# Designing a minibinder against CheW

The target is the chemotaxis protein CheW.

Target sequence: MATKQEVIFKLGGEEYGLDIMKVYGIEKYQQITKVPNTPEYIEGIINLRGEVHPIYNLRKKFKMPEKPIDDDTKMIIVNSNDMMVGFIVDAVSEIRHIEESDIKPAPKLISGIDRRYIIGVGKVGERMIILLDVDLILEDEEKREISQVIEENNA

Starting binder sequence: DEEEFRRLIERLLEKAEDGGEDDKGVVEKLQKLAKTYGGSPDTIYIIIILMIRFLRRRERRRRRRR

Co-folded model of the target and the binder:
Amino acid sequence: MATKQEVIFKLGGEEYGLDIMKVYGIEKYQQITKVPNTPEYIEGIINLRGEVHPIYNLRKKFKMPEKPIDDDTKMIIVNSNDMMVGFIVDAVSEIRHIEESDIKPAPKLISGIDRRYIIGVGKVGERMIILLDVDLILEDEEKREISQVIEENNA
Amino acid sequence: DEEEFRRLIERLLEKAEDGGEDDKGVVEKLQKLAKTYGGSPDTIYIIIILMIRFLRRRERRRRRRR
Repeated sequence: MATKQEVIFKLGGEEYGLDIMKVYGIEKYQQITKVPNTPEYIEGIINLRGEVHPIYNLRKKFKMPEKPIDDDTKMIIVNSNDMMVGFIVDAVSEIRHIEESDIKPAPKLISGIDRRYIIGVGKVGERMIILLDVDLILEDEEKREISQVIEENNA
Repeated sequence: DEEEFRRLIERLLEKAEDGGEDDKGVVEKLQKLAKTYGGSPDTIYIIIILMIRFLRRRERRRRRRR
């Protein structure tokens, strides 16, 4: 099965891609309700049109330096193994088609990102796009813990 | 303005479906349209949301034909 359309976003000075079929929406950064007793990379929860979503800070998840929120900051709403979550990213750039033949194994040792999250690196002209697997970024145990915390906070 | 742009994208997607255009071709047309109409962050939102809806609708139709 070939990689098809990717939502391209920026994080830490590099470009990343998420399978568009996993992306449900993109929101401007909004006030996040903090949830106690969660890992630091969980910023909290947000209510979008009546649905509550946990929000992950990808810079913290990938152990990157923090960046102040600005007008370019976005939240990408994704489906990760049947759980709807949001990822805070630096900016969203475009949608791009990437052929499977243009995807190479991930050689990016300097990024510091766990290679298990990386499908590969797509080359688009002069740009190198790090393709992430939405289902692998969040481990099943992490998702269960967050779901339980969210349920305990719903009155 | 935003509503007019949304309708333009919806019409483009309808024509692509009727003409049997593959997903790559649709994405390329939407990229060109985004550049033509300004490339603002709000334009990118609209394109991504409508593209997601379009691709999901196509996938549902493929599954029903099976």

Every structure and binding outcome described here is a computational prediction rather than a measurement.

## The second helix and the target's Ile95 strand

What happens when the starting binder takes the substitutions V27R and I44V?

Result: The pair is predicted to be deleterious and is dropped. The binder's Val27, in its second helix, rests against target Gln5 and Ile95, while its Ile44, in the third, only grazes target Val92 and Ser93. The variant cannot be placed reliably on CheW. A long, charged arginine may suit valine's site poorly, but this step does not separate the two substitutions.

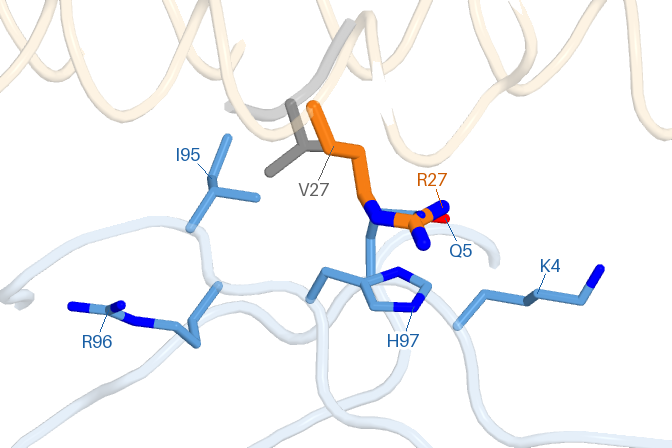
V27R overlaid on the earlier design's pose, with the old side chain gray, the new one orange and target residues, including Gln5, Ile95 and Arg96, blue. The close-ups each come from a single predicted structure, whose polar contacts are dashed; only those that persist from model to model count as bonds in the text.

How does the same helix respond to D23Y with Q31V?

Result: This step is predicted to be deleterious, so the starting design stays. Binder Asp23 scarcely reaches target Gln5, whereas binder Gln31 hydrogen-bonds to the backbone of target Ile95. Valine's side chain cannot make that bond, a plausible cost, though no dependable model of the variant shows which substitution matters.

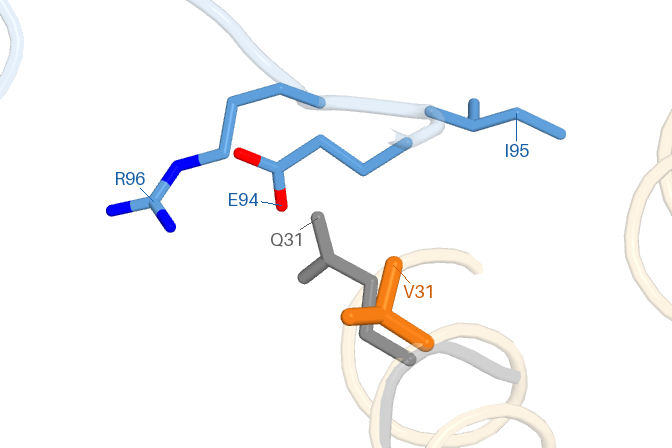
Q31V beside target Glu94, Ile95 and Arg96.

## The hydrophobic center and its surroundings

What do P41S and M51F, both in the binder's third helix, do together?

Result: They are predicted to be beneficial, giving a new best design so far. Binder Pro41 has no lasting contact, but its serine replacement hydrogen-bonds to target Lys74. Binder Phe51 keeps methionine's contacts with target Ile20 and Ile95 and adds target Gln5. The new bond, the broad aromatic ring or both could be responsible.

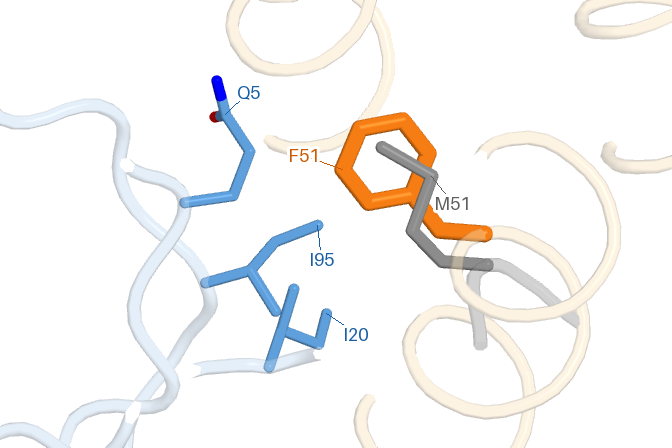
M51F among target Gln5, Ile20 and Ile95.

Does L12V, in the binder's first helix, make a difference?

Result: It is predicted to be neutral and is not kept. Neither leucine nor valine here makes sustained contact with CheW. Elsewhere, the salt bridge from binder Asp42 to target Lys28 disappears at no evident cost.

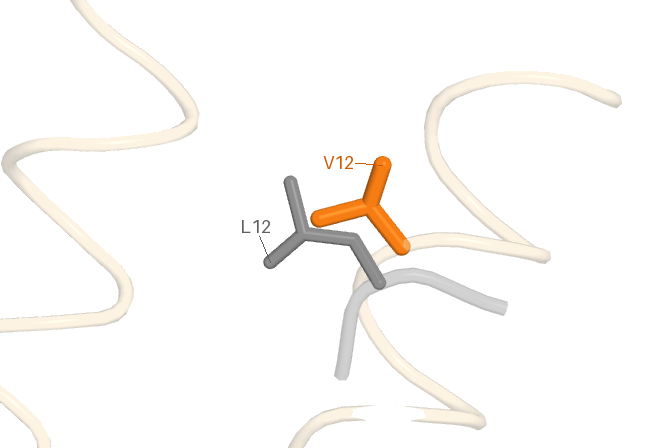
L12V, with no target residue near enough to be drawn.

What about D23R combined with Q31S?

Result: The combination is predicted to be neutral and is set aside. Where aspartate only brushes target Thr3 and Gln5, binder Arg23 hydrogen-bonds to Gln5 and reaches target Met21. Binder Ser31 keeps the bond to the target's Ile95 backbone but loses the one glutamine now makes to target Glu94. The binder's Asp42 salt bridge also goes, and its Lys35 approaches the similarly charged target Arg96, so gains and losses may cancel.

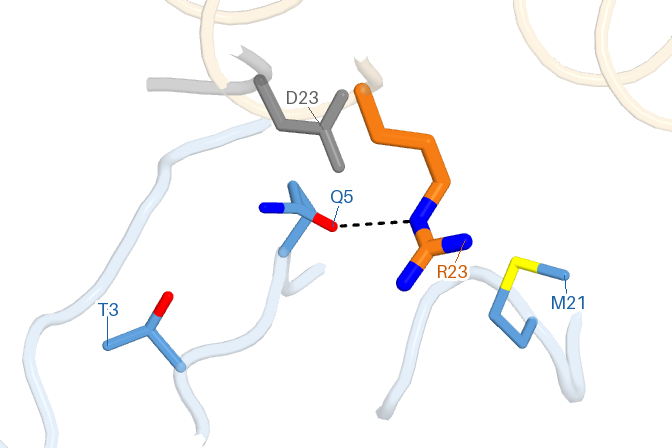
D23R near target Thr3, Gln5 and Met21.

What follows from I48Y, in the third helix?

Result: The substitution is predicted to be strongly deleterious and is discarded. Binder Ile48 nestles among target Val7, Ile20, Ile26 and Ile95, and with tyrosine no credible binding arrangement emerges. This hydrophobic hollow probably cannot accommodate a large ring with a polar tip.

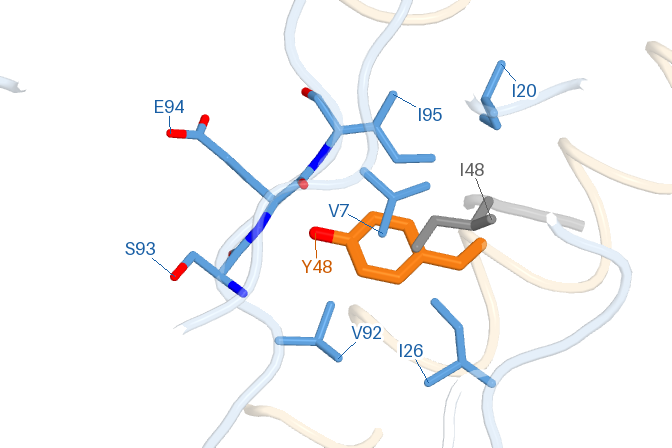
I48Y with surrounding target residues, including Val7, Ile20, Ile26 and Ile95.

One position along, how does I49D fare?

Result: This change is predicted to be neutral, leaving the best design so far unchanged. The isoleucine skims target Tyr24 and Gly25, and the aspartate skims target Gly25 and Ile26. So peripheral a position may have little packing to lose, although nearby contacts shift.

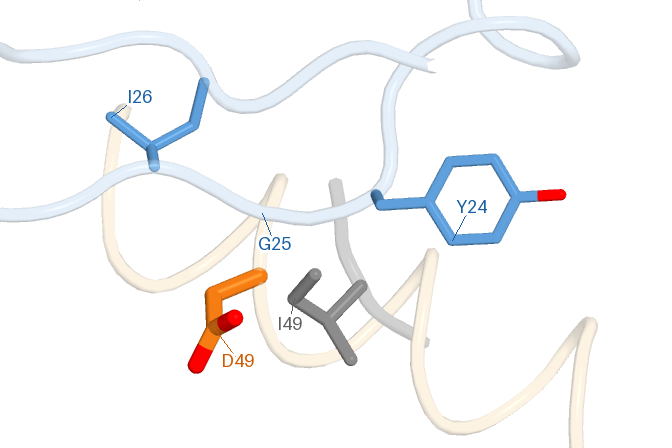
I49D alongside target Tyr24, Gly25 and Ile26.

What if L30I, F51E and R56E arrive together?

Result: The trio is predicted to be strongly deleterious and is rejected. Beforehand, binder Leu30 and Phe51 both touch target Ile95, and binder Arg56 lies against target Met21 and Tyr24, bonding to the Met21 backbone. Afterward, the binder's placement is uncertain. Burying glutamate between target Ile20 and Ile95 is a likely penalty, but the other substitutions may contribute.

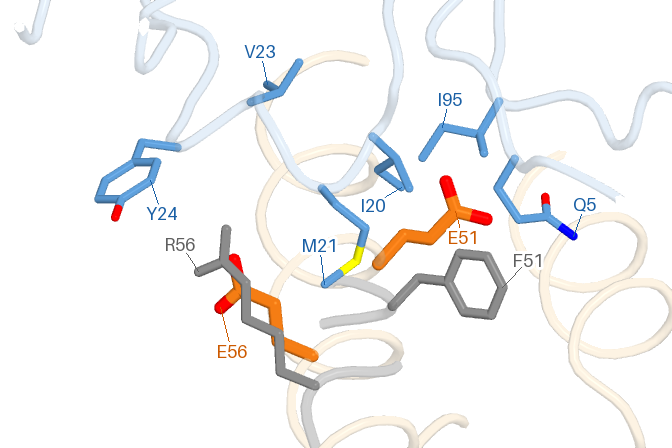
F51E and R56E with target residues including Ile20, Met21, Tyr24 and Ile95.

How do two conservative substitutions, I44V and L55M, play out?

Result: Together they are predicted to be neutral and are not adopted. Binder Met55 meets target Met21 just as leucine does. Binder Val44 trades isoleucine's packing against target Glu94 for glancing contact, while binder Ile48 gains target Val92 and Glu94 and loses Val7. The packing seems merely redistributed.

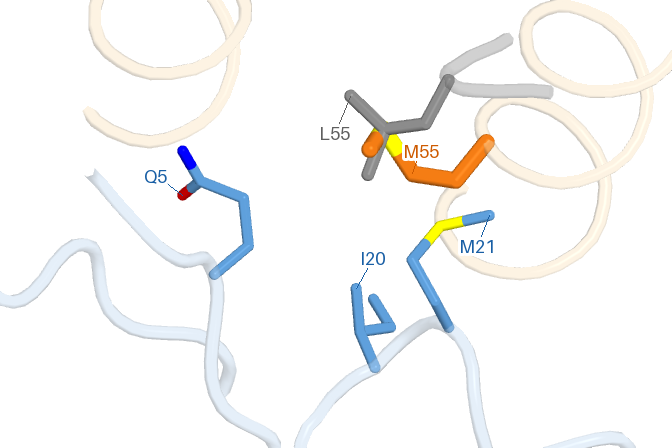
L55M near target Gln5, Ile20 and Met21.

## Around the salt bridges

What is the effect of D23P with Y45L?

Result: The step is predicted to be beneficial, and both substitutions carry forward. Binder Pro23, like the aspartate, hardly touches target Gln5. Binder Leu45 retains tyrosine's contact with target Ile26 and adds target Lys74. Leucine may fit the hydrocarbon stem of that lysine, or proline may stiffen the start of the second helix, but neither is tested alone.

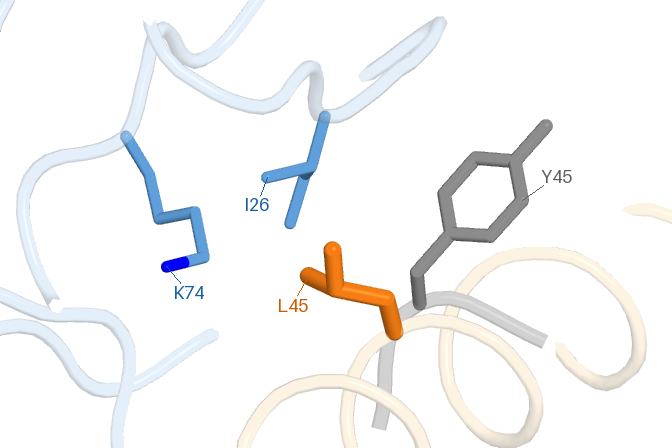
Y45L beside target Ile26 and Lys74.

And what does K24L do?

Result: It is predicted to be strongly deleterious, so lysine stays. Binder Lys24 lies along target His97 and forms a salt bridge with target Glu99. Leucine preserves the His97 contact but cannot pair with a charge, and binder Val27, Ile44 and Ile47 each lose a contact too. The bridge may therefore help seat the whole binder.

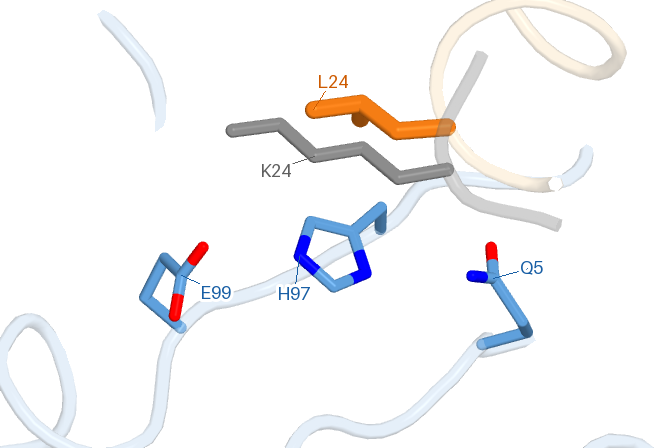
K24L with target Gln5, His97 and Glu99.

Where does the combination of L30V, D42N and F51W lead?

Result: This set is predicted to be strongly deleterious and is abandoned. Binder Leu30 only brushes target Ile95, but binder Asp42 pairs with target Lys28, and binder Phe51 sits among target Gln5, Ile20 and Ile95. The variant yields no trustworthy complex. Tryptophan's bulk and the missing charge are both suspects, and valine may also unsettle the helix.

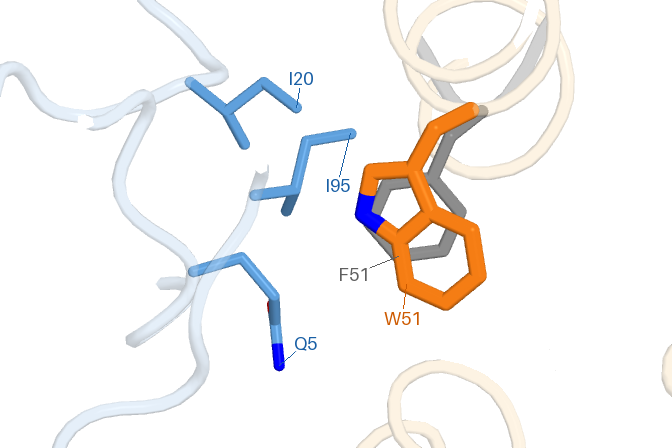
F51W amid target Gln5, Ile20 and Ile95.

## The third helix along the target's Ile20 to Ile26 stretch

With Pro23 and Leu45 now in the binder, what does I49D do?

Result: Here it is predicted to be beneficial, and it joins the best design so far. Binder Ile49 leans on target Gly25, whereas the aspartate has no persistent partner, so contacts do not explain the gain. The same substitution is neutral in the earlier design, which suggests that its value depends on the surrounding sequence.

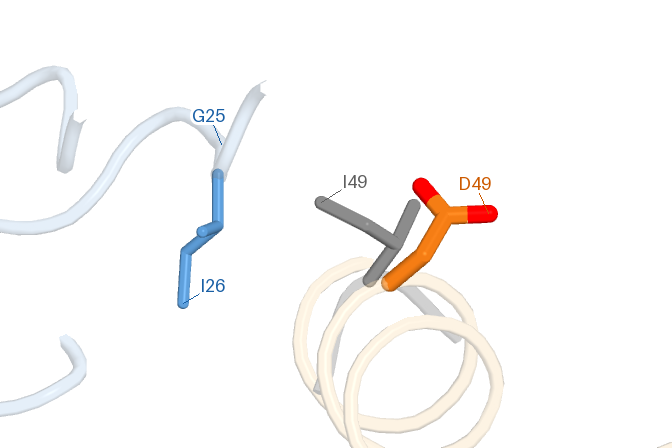
I49D near target Gly25 and Ile26.

What comes of I48V?

Result: Valine is predicted to be neutral, and isoleucine is retained. Both touch target Ile26 and Ile95. Set beside the tyrosine result, this suggests that the site accepts a slightly smaller aliphatic group far more readily than a large ring.

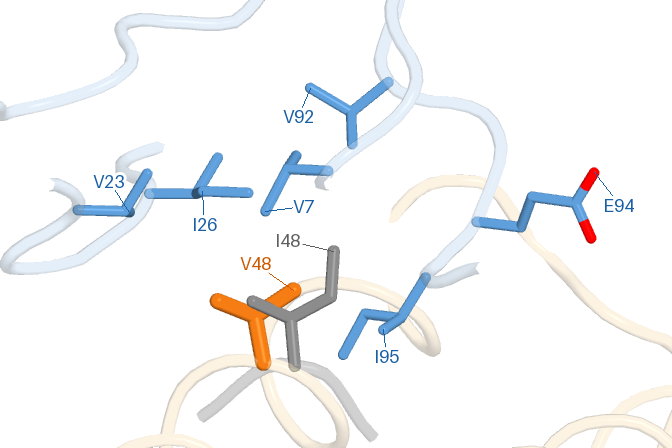
I48V among target residues including Val7, Ile26 and Ile95.

What happens when I44V and L55M are joined by R56H?

Result: The three together are predicted to be beneficial and are kept. Binder His56 preserves arginine's hydrogen bond to the backbone of target Val23 and adds packing against target Met21 and Tyr24. Binder Met55 covers target Ile20 and Met21 as leucine does, and binder Glu59 now reaches Met21 too. Meanwhile, the binder's Val44 touches more lightly than isoleucine, and its Ser41 loses the bond to target Lys74. Histidine is a tempting explanation, but the other two were neutral on a different background, so its role is not isolated.

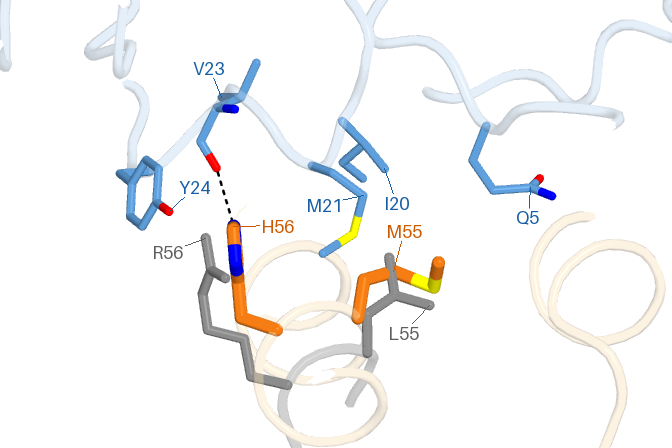
R56H and L55M with target residues including Ile20, Met21, Val23 and Tyr24.

## Side chains flanking the target's Ile95

How does V27R behave alongside I48V?

Result: This pairing is predicted to be strongly deleterious and is not kept. Binder Val27 rests on target Ile95 and Arg96. Arginine there gains a hydrogen bond to target Gln5 but brings its positive charge near Arg96, and the binder's Lys24 salt bridge is lost. Binder Val48 keeps isoleucine's partners, which points suspicion toward the arginine.

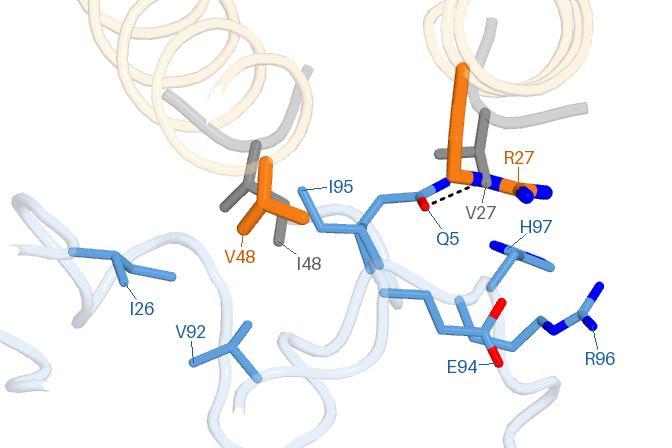
I48V and V27R with target residues including Gln5, Ile26, Ile95 and Arg96.

What does V27R do by itself?

Result: Alone, it is also predicted to be strongly deleterious, so valine remains. Binder Arg27 keeps valine's contacts, adds target His97 and bonds to target Gln5, while binder Pro23 loses touch with Gln5. These contacts do not readily explain so large a penalty. Confining a long, charged side chain here may cost more than a hydrogen bond repays.

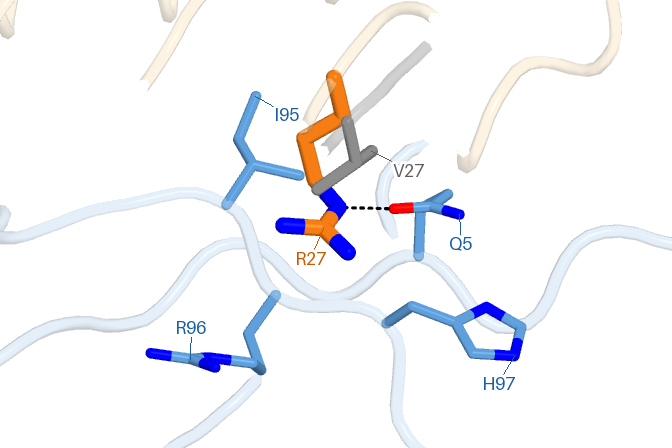
V27R beside target Gln5, Ile95, Arg96 and His97.

## The whole interface

The best design overall carries D23P, P41S, I44V, Y45L, I49D, M51F, L55M and R56H. It is predicted to be far better than the start, with a confidently modelled interface.

Final binder sequence: DEEEFRRLIERLLEKAEDGGEDPKGVVEKLQKLAKTYGGSSDTVLIIIDLFIRFMHRRERRRRRRR

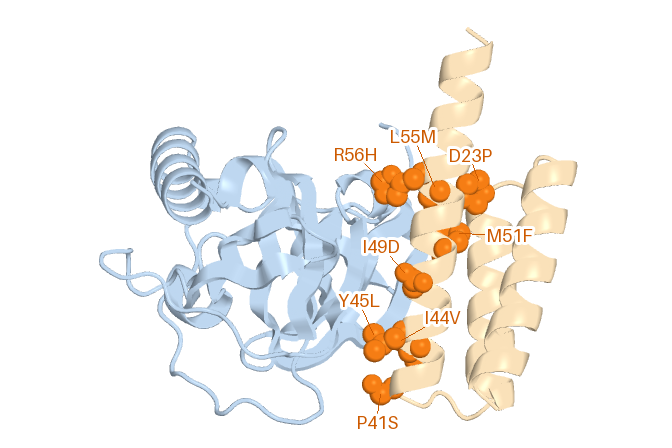
The final complex, with the target pale blue, the binder pale orange and side chains that differ from the start as orange spheres.

What, then, does CheW want from a binder? The predictions favor well-sized hydrophobic side chains over target Ile20, Met21, Ile26 and Ile95. On the binder, that means valine at 27, isoleucine or valine at 48, and leucine or methionine at 55, alongside the unvaried Ile52. Binder Leu45, Phe51 and His56 extend this surface, though each is favored only as part of a combination.

Around that center, the models favor a positive charge at binder position 24 facing target Glu99, and a hydrogen-bonding side chain at 31 facing the target's Ile95 backbone. The bridge from binder Asp42 to target Lys28 appears less essential, and peripheral position 49 accepts aspartate. The predictions argue most clearly against arginine at 27, tyrosine at 48 and leucine at 24, and more tentatively against glutamate or tryptophan at 51.